Side-chain changes in a minibinder against a tapeworm profilin

The target was profilin, a small actin-binding protein, from tapeworms of the order Cyclophyllidea.

Target sequence: MSWNEIVESILKYNGASCACLAGIDGNIWASSPDFKPTQAEILKMIKVASGTEAESFTVNGKKVITVKCGDNELSATGNDYAVDVRVLKTMVIITGNSKPKDIPGVNRLLATAGNAMAEHLSHSGY

Starting minibinder sequence: MKFLKMLKKAEKEPVPEDGVEEFMDELADFLAENVKNLSMDIIEGLALAYFDLEDAKEIKDEKERKRKYRETELRIAAALPEFIRQLEAAQ

In silico complex, binder last:
């Protein structure tokens, strides 16, 4: 299964309208259209997910506020994006919604997708 | 906690318009300080309210801007009893 097919699989989950798969070096392997966080943004997400910081940051150029972080997991929300981030040994899974105000509580839906994909890819050795 | 004191006051009377930016800054600090002490649902709701205040700053009509500020302040204040309950449980 290609990385593009993994992105498409994520987008089938309720509440998931965008996705990005990247290496832990912050380089994108595949992403949905118009959702390309920068390398600096991805590296920042990794740091926040580790639980060392909880401050706001940007995703695809748009501000988000951290709502949960630690243990290589991150959930954040903002006007333009809500995201769930899972940091594995070699990669980062970013699952998002580009209209978060349309779905109150969307972060729980994104967490379901993120948890399932993290389990699958971690089991595959990533 | 400075934000909780500000919020209790805001429950009773509107935050002065020239104080809204400070209120937002204190809210953001409160969220960052308590990300591990409050439930994700509570923090998500407060973060969305923060962005509603940010959007309201751009409303040109003064009456509509003040109305949106007040609606949002009261929405935040309505969650105050649950904030207190969760923060006390985290101690």

The site on profilin centred on strands carrying the nonpolar Ile65 and Val67, along with Lys63, Lys68 and Thr77. Around them lay loops bearing Ala54, Ser56, Asn79 and Gly105, and helical segments bearing Lys101, Asn107 and Arg108. The binder met this surface with its second and third helices, and each mutant was compared with the parent, meaning the best design up to that point. Every structure and effect described here was computed, and none came from a binding measurement.

The first mutant changed Tyr50 to Trp in helix 3 and was predicted to be neutral. Both rings lay against the target's Ile65. The larger one also reached its Lys63, but that lysine lost a salt bridge to the binder's Glu54, so gain and loss may have cancelled. The starting design remained the parent.

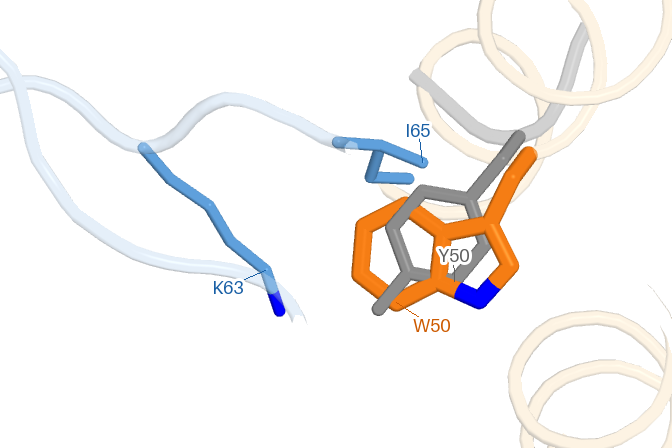
Tyr50 to Trp, with the old side chain in gray, the new one in orange and the target's Lys63 and Ile65 in blue. Here and below, any dashes link polar atoms that lie close in one sampled model; some don't hold up in repeat predictions, and the text doesn't count them.

Changing Asp41 to Glu and Glu44 to Asp, both in helix 3, was predicted to impair binding severely. Asp41 had formed a salt bridge with the target's Arg108, while Glu44 had brushed its Gly105 to Asn107 stretch. The mutant could not be placed reliably on profilin. Both charges were preserved, which suggested that side-chain length mattered at one position or both.

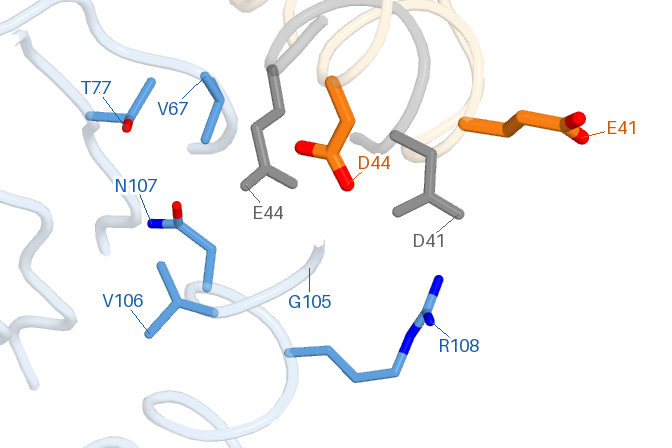
Glu44 to Asp and Asp41 to Glu, with the target's Gly105, Val106, Asn107 and Arg108.

Ala47 to Trp, in the middle of helix 3, was predicted to be highly deleterious. The alanine's methyl group had rested against the target's Ile65, and with tryptophan no dependable complex emerged. Probably the helix lay too close to the strand to admit a double ring.

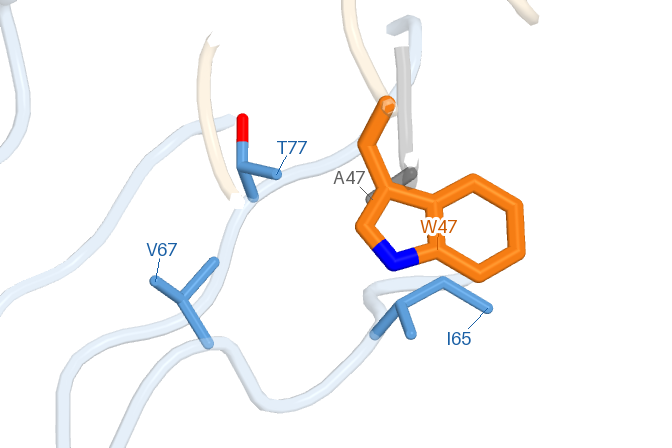
Ala47 to Trp, with the target's Ile65, Val67 and Thr77.

In helix 2, Ala28 to Glu was predicted to improve binding greatly. Alanine had made no lasting contact, whereas glutamate formed a hydrogen bond with the target's Ser56 and a salt bridge with its Lys63. The binder's Glu54 lost its own bridge to that lysine, but a carboxylate tying helix 2 to both partners appeared to be worth more. This mutant became the parent.

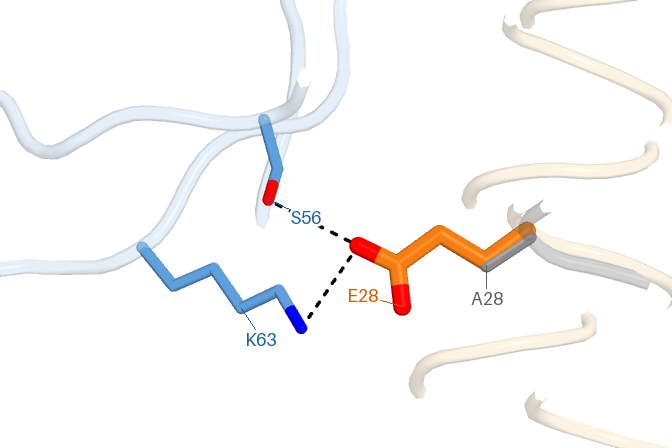
Ala28 to Glu, with the target's Ser56 and Lys63.

With Phe51 changed to Tyr in helix 3, the design was predicted to bind more weakly. Phenylalanine had nestled among the target's Lys63, Ile65, Gly78 and Asn79. Tyrosine traded the packing against Lys63 for a hydrogen bond to its backbone, which perhaps did not repay the cost of taking a hydroxyl out of water.

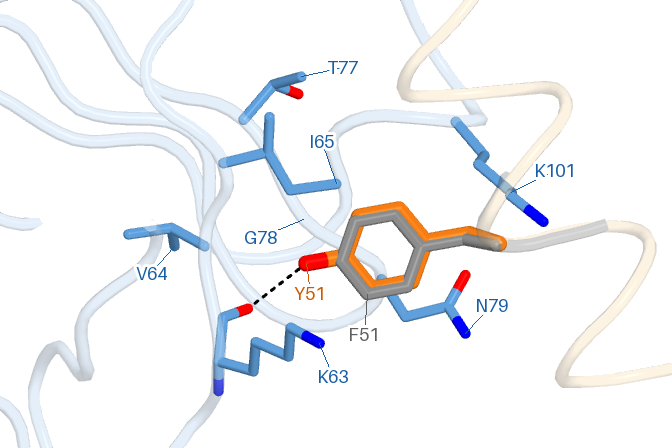
Phe51 to Tyr, with the target's Lys63, Ile65, Gly78 and Asn79.

The pairing of Glu28 to Ala with Lys36 to Asp, both in helix 2, was predicted to destabilize the complex markedly. Alanine gave up the bonds to the target's Ser56 and Lys63. Lys36 had donated a hydrogen bond to the backbone of the target's Gly51, while aspartate only grazed its Cys69. Undoing the earlier gain at position 28 could account for much of the decline.

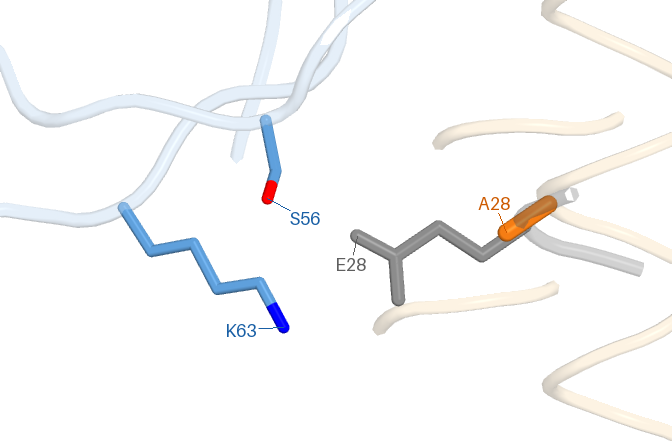
Glu28 to Ala, beside the target's Ser56 and Lys63.

Ala32 to Lys in helix 2, together with Ile42 to Leu in helix 3, was predicted to be beneficial. Lysine touched the target's Ala54 just as alanine had, and neither residue at 42 engaged profilin steadily. Elsewhere, the binder's Glu44 gained a hydrogen bond to the backbone of the target's Gly105, and the binder's Asp41 settled against the target's Arg108. A subtle reseating of helix 3 was plausible, though neither change could be credited alone. Both were carried forward.

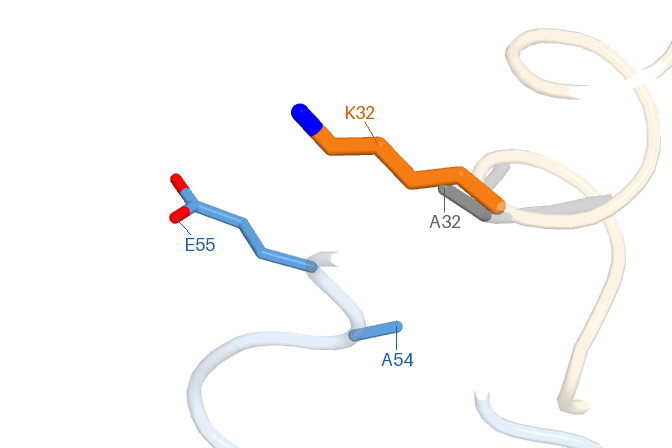
Ala32 to Lys, with the target's Ala54 and Glu55.

A mutant combining Glu28 to Ala and Val35 to Ser in helix 2 with Ala77 to Val in helix 4 was predicted to be very harmful. The glutamate's bonds again vanished. Val35 had fitted against the target's Ala54 and its strand from Thr66 to Cys69, whereas the small, polar serine made only a backbone hydrogen bond with Lys68 on that strand. Position 77 made no regular contact in either form, leaving the helix 2 changes as the likelier causes.

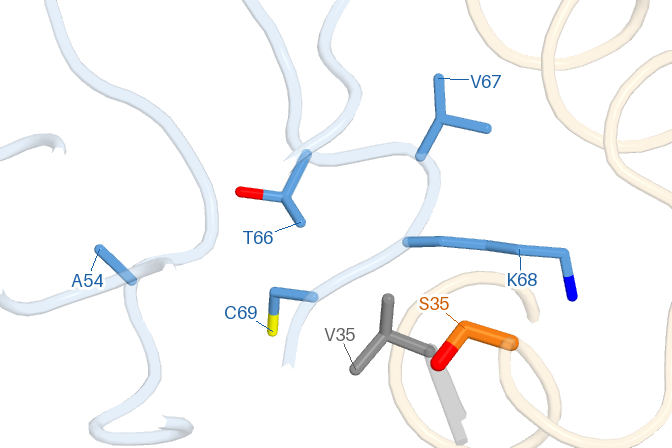
Val35 to Ser, with the target's Ala54 and Thr66 through Cys69.

Changing Lys36 to Thr in helix 2, with Ile43 to Leu and Phe51 to Leu in helix 3, was predicted to impair binding. Threonine lost the lysine's contact with the target's Cys69, while Leu43 still met its Val67. Leu51 no longer reached the target's Lys63, and the binder's Glu28, though unchanged, lost both its bonds. The disturbance around Lys63 may have been the main cost.

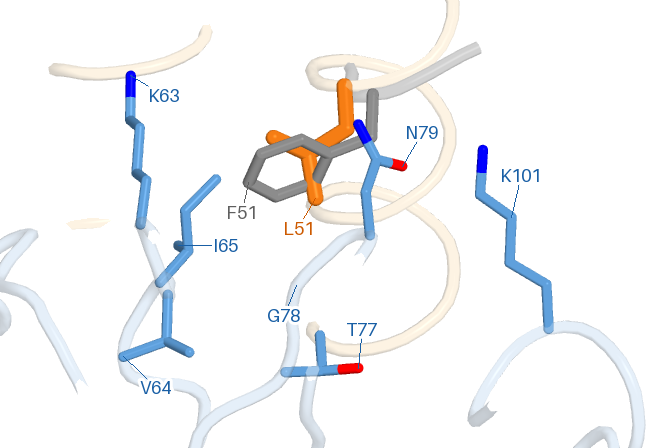
Phe51 to Leu, with the target's Lys63, Ile65, Gly78 and Asn79.

The mutant carrying Ile43 to Met and Leu48 to Met in helix 3, plus Phe83 to Ile in helix 4, was predicted to bind more tightly. Met43 kept the contact with the target's Val67, and position 83 stayed out of the interface. Where Leu48 had only skimmed the surface, the longer, unbranched methionine lay against the target's Thr77 and Pro100. The binder's Glu44 also gained a hydrogen bond to the backbone of the target's Asn107. Better filling at 48 was a reasonable but untested explanation, and all three changes entered the parent.

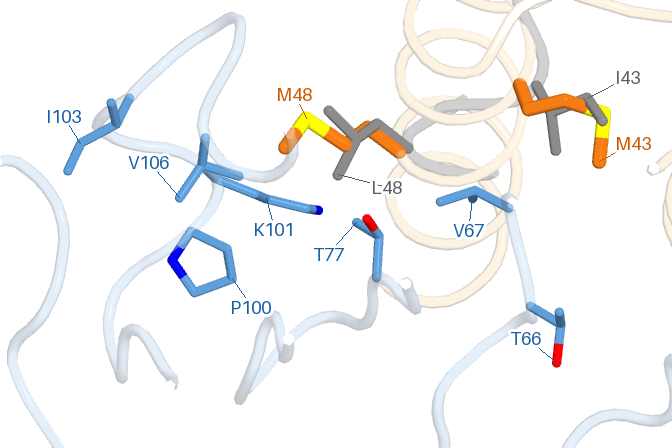
Leu48 to Met and Ile43 to Met, with the target's Val67, Thr77 and Pro100.

Leu31 to Pro in helix 2, with Glu44 to Val and Phe51 to Asp in helix 3, was predicted to destabilize the complex severely. In the parent, Leu31 had lightly touched the target's Ile65, Glu44 had hydrogen-bonded to the target's backbone from Gly105 to Asn107, and Phe51 had covered the patch beside Ile65. No trustworthy arrangement was found for the mutant. Any of the changes might have sufficed, since proline disrupts helices, a valine side chain cannot form hydrogen bonds, and aspartate put a charge where a ring had been.

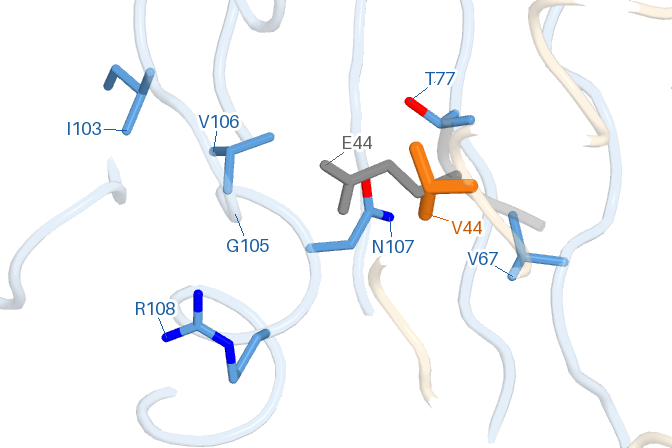
Glu44 to Val, with the target's Gly105, Val106 and Asn107.

Asp52 to Met in helix 3 was predicted to be harmless, though it offered no gain and was not kept. A salt bridge to the target's Lys101 disappeared, and methionine found no stable partner. The binder's Asp55 also paired with that lysine, which may have made Asp52 dispensable.

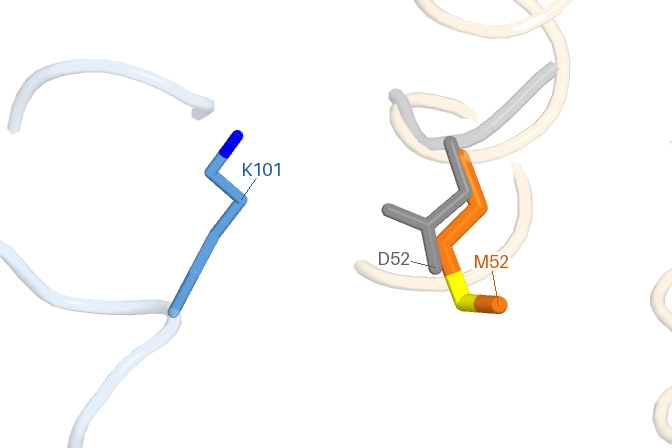
Asp52 to Met, with the target's Lys101.

Together, Glu28 to Gly and Lys32 to Val in helix 2 and Met43 to Ile in helix 3 were predicted to be strongly deleterious. Glycine forfeited the bonds to the target's Ser56 and Lys63. Valine still touched the target's Ala54 but missed its Glu55, which lysine had reached in this parent, and isoleucine kept the contact with its Val67. The damage probably arose in helix 2, especially as glycine and valine are poorer helix formers than the residues they replaced.

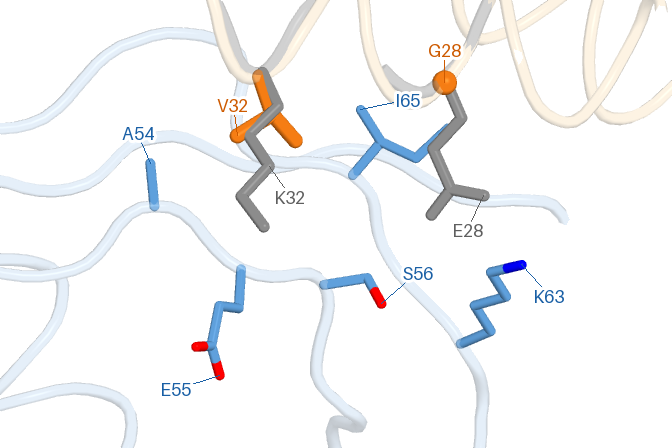
Lys32 to Val and Glu28 to Gly, with the target's Ala54, Glu55, Ser56 and Lys63.

On its own, Met43 to Phe in helix 3 was predicted to impair binding greatly. Both side chains met the target's Val67, so the direct contact did not explain the result. However, the binder's Lys32 and Lys36 lost their respective holds on the target's Ala54 and Gly51. The rigid ring may have shifted helix 2 away from that loop.

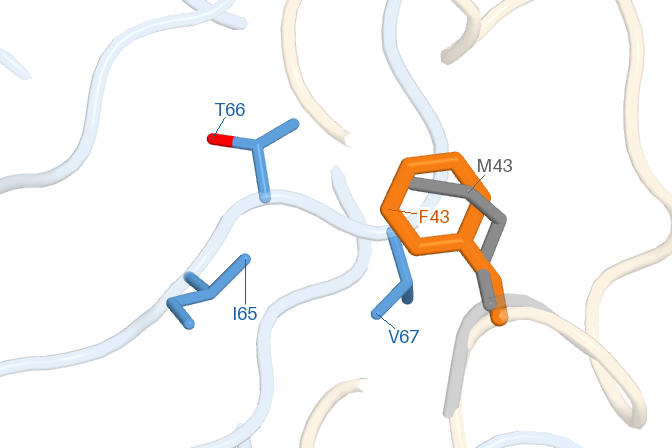
Met43 to Phe, with the target's Ile65, Thr66 and Val67.

With Lys36 to Ile in helix 2, and Glu44 to Ser and Ala47 to Asn in helix 3, the design was predicted to bind far more weakly. Isoleucine lost the hydrogen bond to the target's Gly51, and the short serine bonded only to its Asn107, where glutamate had spanned a stretch of backbone. Asn47 added a hydrogen bond to the backbone of the target's Ile65 and contacts with its Val67 and Thr77. Those additions did not compensate and may have reflected crowding.

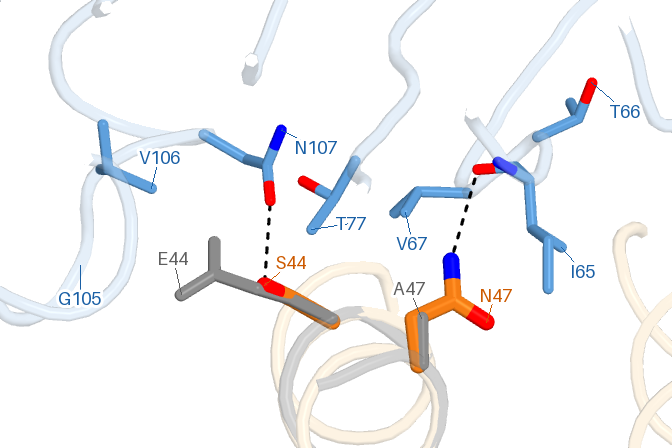
Glu44 to Ser and Ala47 to Asn, with the target's Ile65, Val67, Thr77 and Gly105 through Asn107.

Met40 to Thr and Phe51 to Tyr, both in helix 3, were jointly predicted to be harmful. Methionine had stretched along the target's Lys68, Asn107 and Arg108, while threonine made only glancing contact with its Val67 and Lys68. Tyrosine again bonded to the backbone of the target's Lys63. Because that change had been unfavorable alone, the share due to position 40 was uncertain.

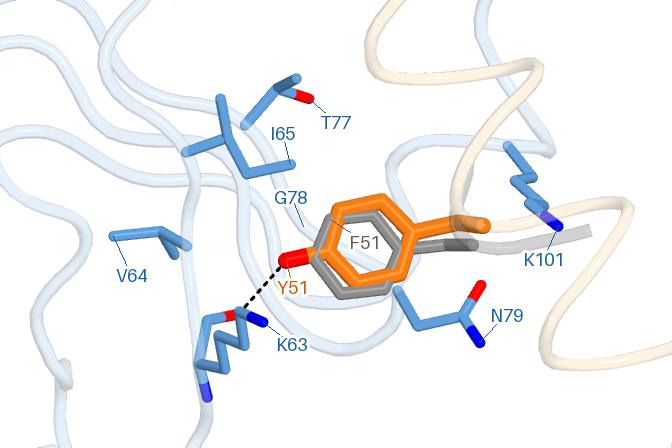
Phe51 to Tyr, among the target's Lys63, Ile65, Gly78 and Asn79.

Changing Phe51 to Lys and Asp52 to Leu in helix 3 was predicted to destabilize the complex substantially. Lysine kept the ring's contacts with the target's Gly78 and Asn79 but lost those with its Lys63 and Ile65. Leucine dropped the bridge to the target's Lys101, and the binder's Met48 slipped off the target's Thr77 and Pro100. Since losing Asp52 had been tolerated before, the likelier cause was replacing the ring with a positive charge near the target's lysines.

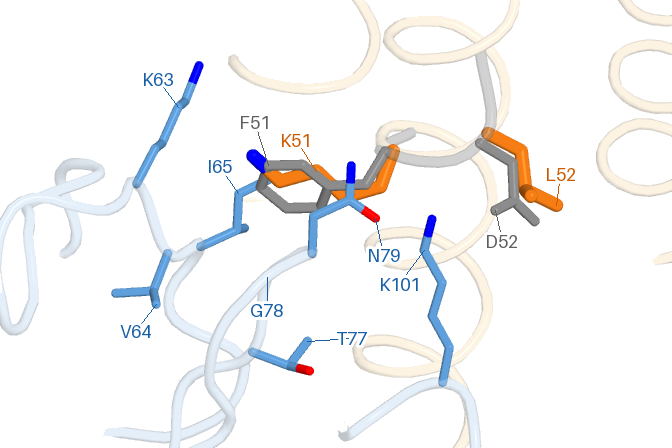
Phe51 to Lys and Asp52 to Leu, with the target's Lys63, Ile65, Asn79 and Lys101.

The best design overall carried Ala28 to Glu, Ala32 to Lys, Ile42 to Leu, Ile43 to Met, Leu48 to Met and Phe83 to Ile. It was predicted to bind far more tightly than the starting design, and its interface was modelled with confidence.

Final minibinder sequence: MKFLKMLKKAEKEPVPEDGVEEFMDELEDFLKENVKNLSMDLMEGLAMAYFDLEDAKEIKDEKERKRKYRETELRIAAALPEIIRQLEAAQ

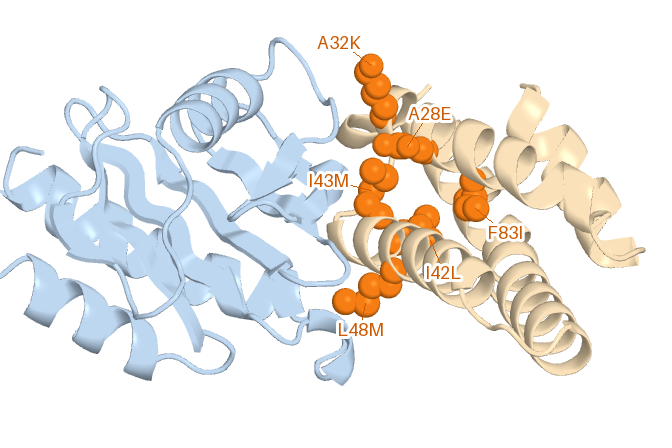
The whole final complex, with profilin in pale blue, the binder in pale orange and the side chains that differ from the start as orange spheres.

The predictions favored a binder that covered profilin's Ile65 and Val67 strand with well-fitted nonpolar side chains: valine at 35, an aliphatic residue such as methionine at 43, a small alanine at 47 and phenylalanine at 51. Methionines at 40 and 48 extended this patch. Around it they favored acidic residues, most clearly the binder's Glu28 facing the target's Ser56 and Lys63. The binder's Glu44 held the target's backbone from Gly105 to Asn107, while its Asp41 and Asp55 paired with the target's Arg108 and Lys101, and its Lys32 and Lys36 reached the loop around the target's Ala54. Support for positions 32, 35, 36, 40, 41, 44 and 48 came only from combined changes, Asp55 was never varied, and Asp52 appeared optional.

The predictions disfavored aromatic bulk at 43 or 47, removal of the carboxylate at 28, and even an added hydroxyl at 51. Every mutant that shortened Glu44 or replaced Phe51 was predicted to bind more weakly than its parent.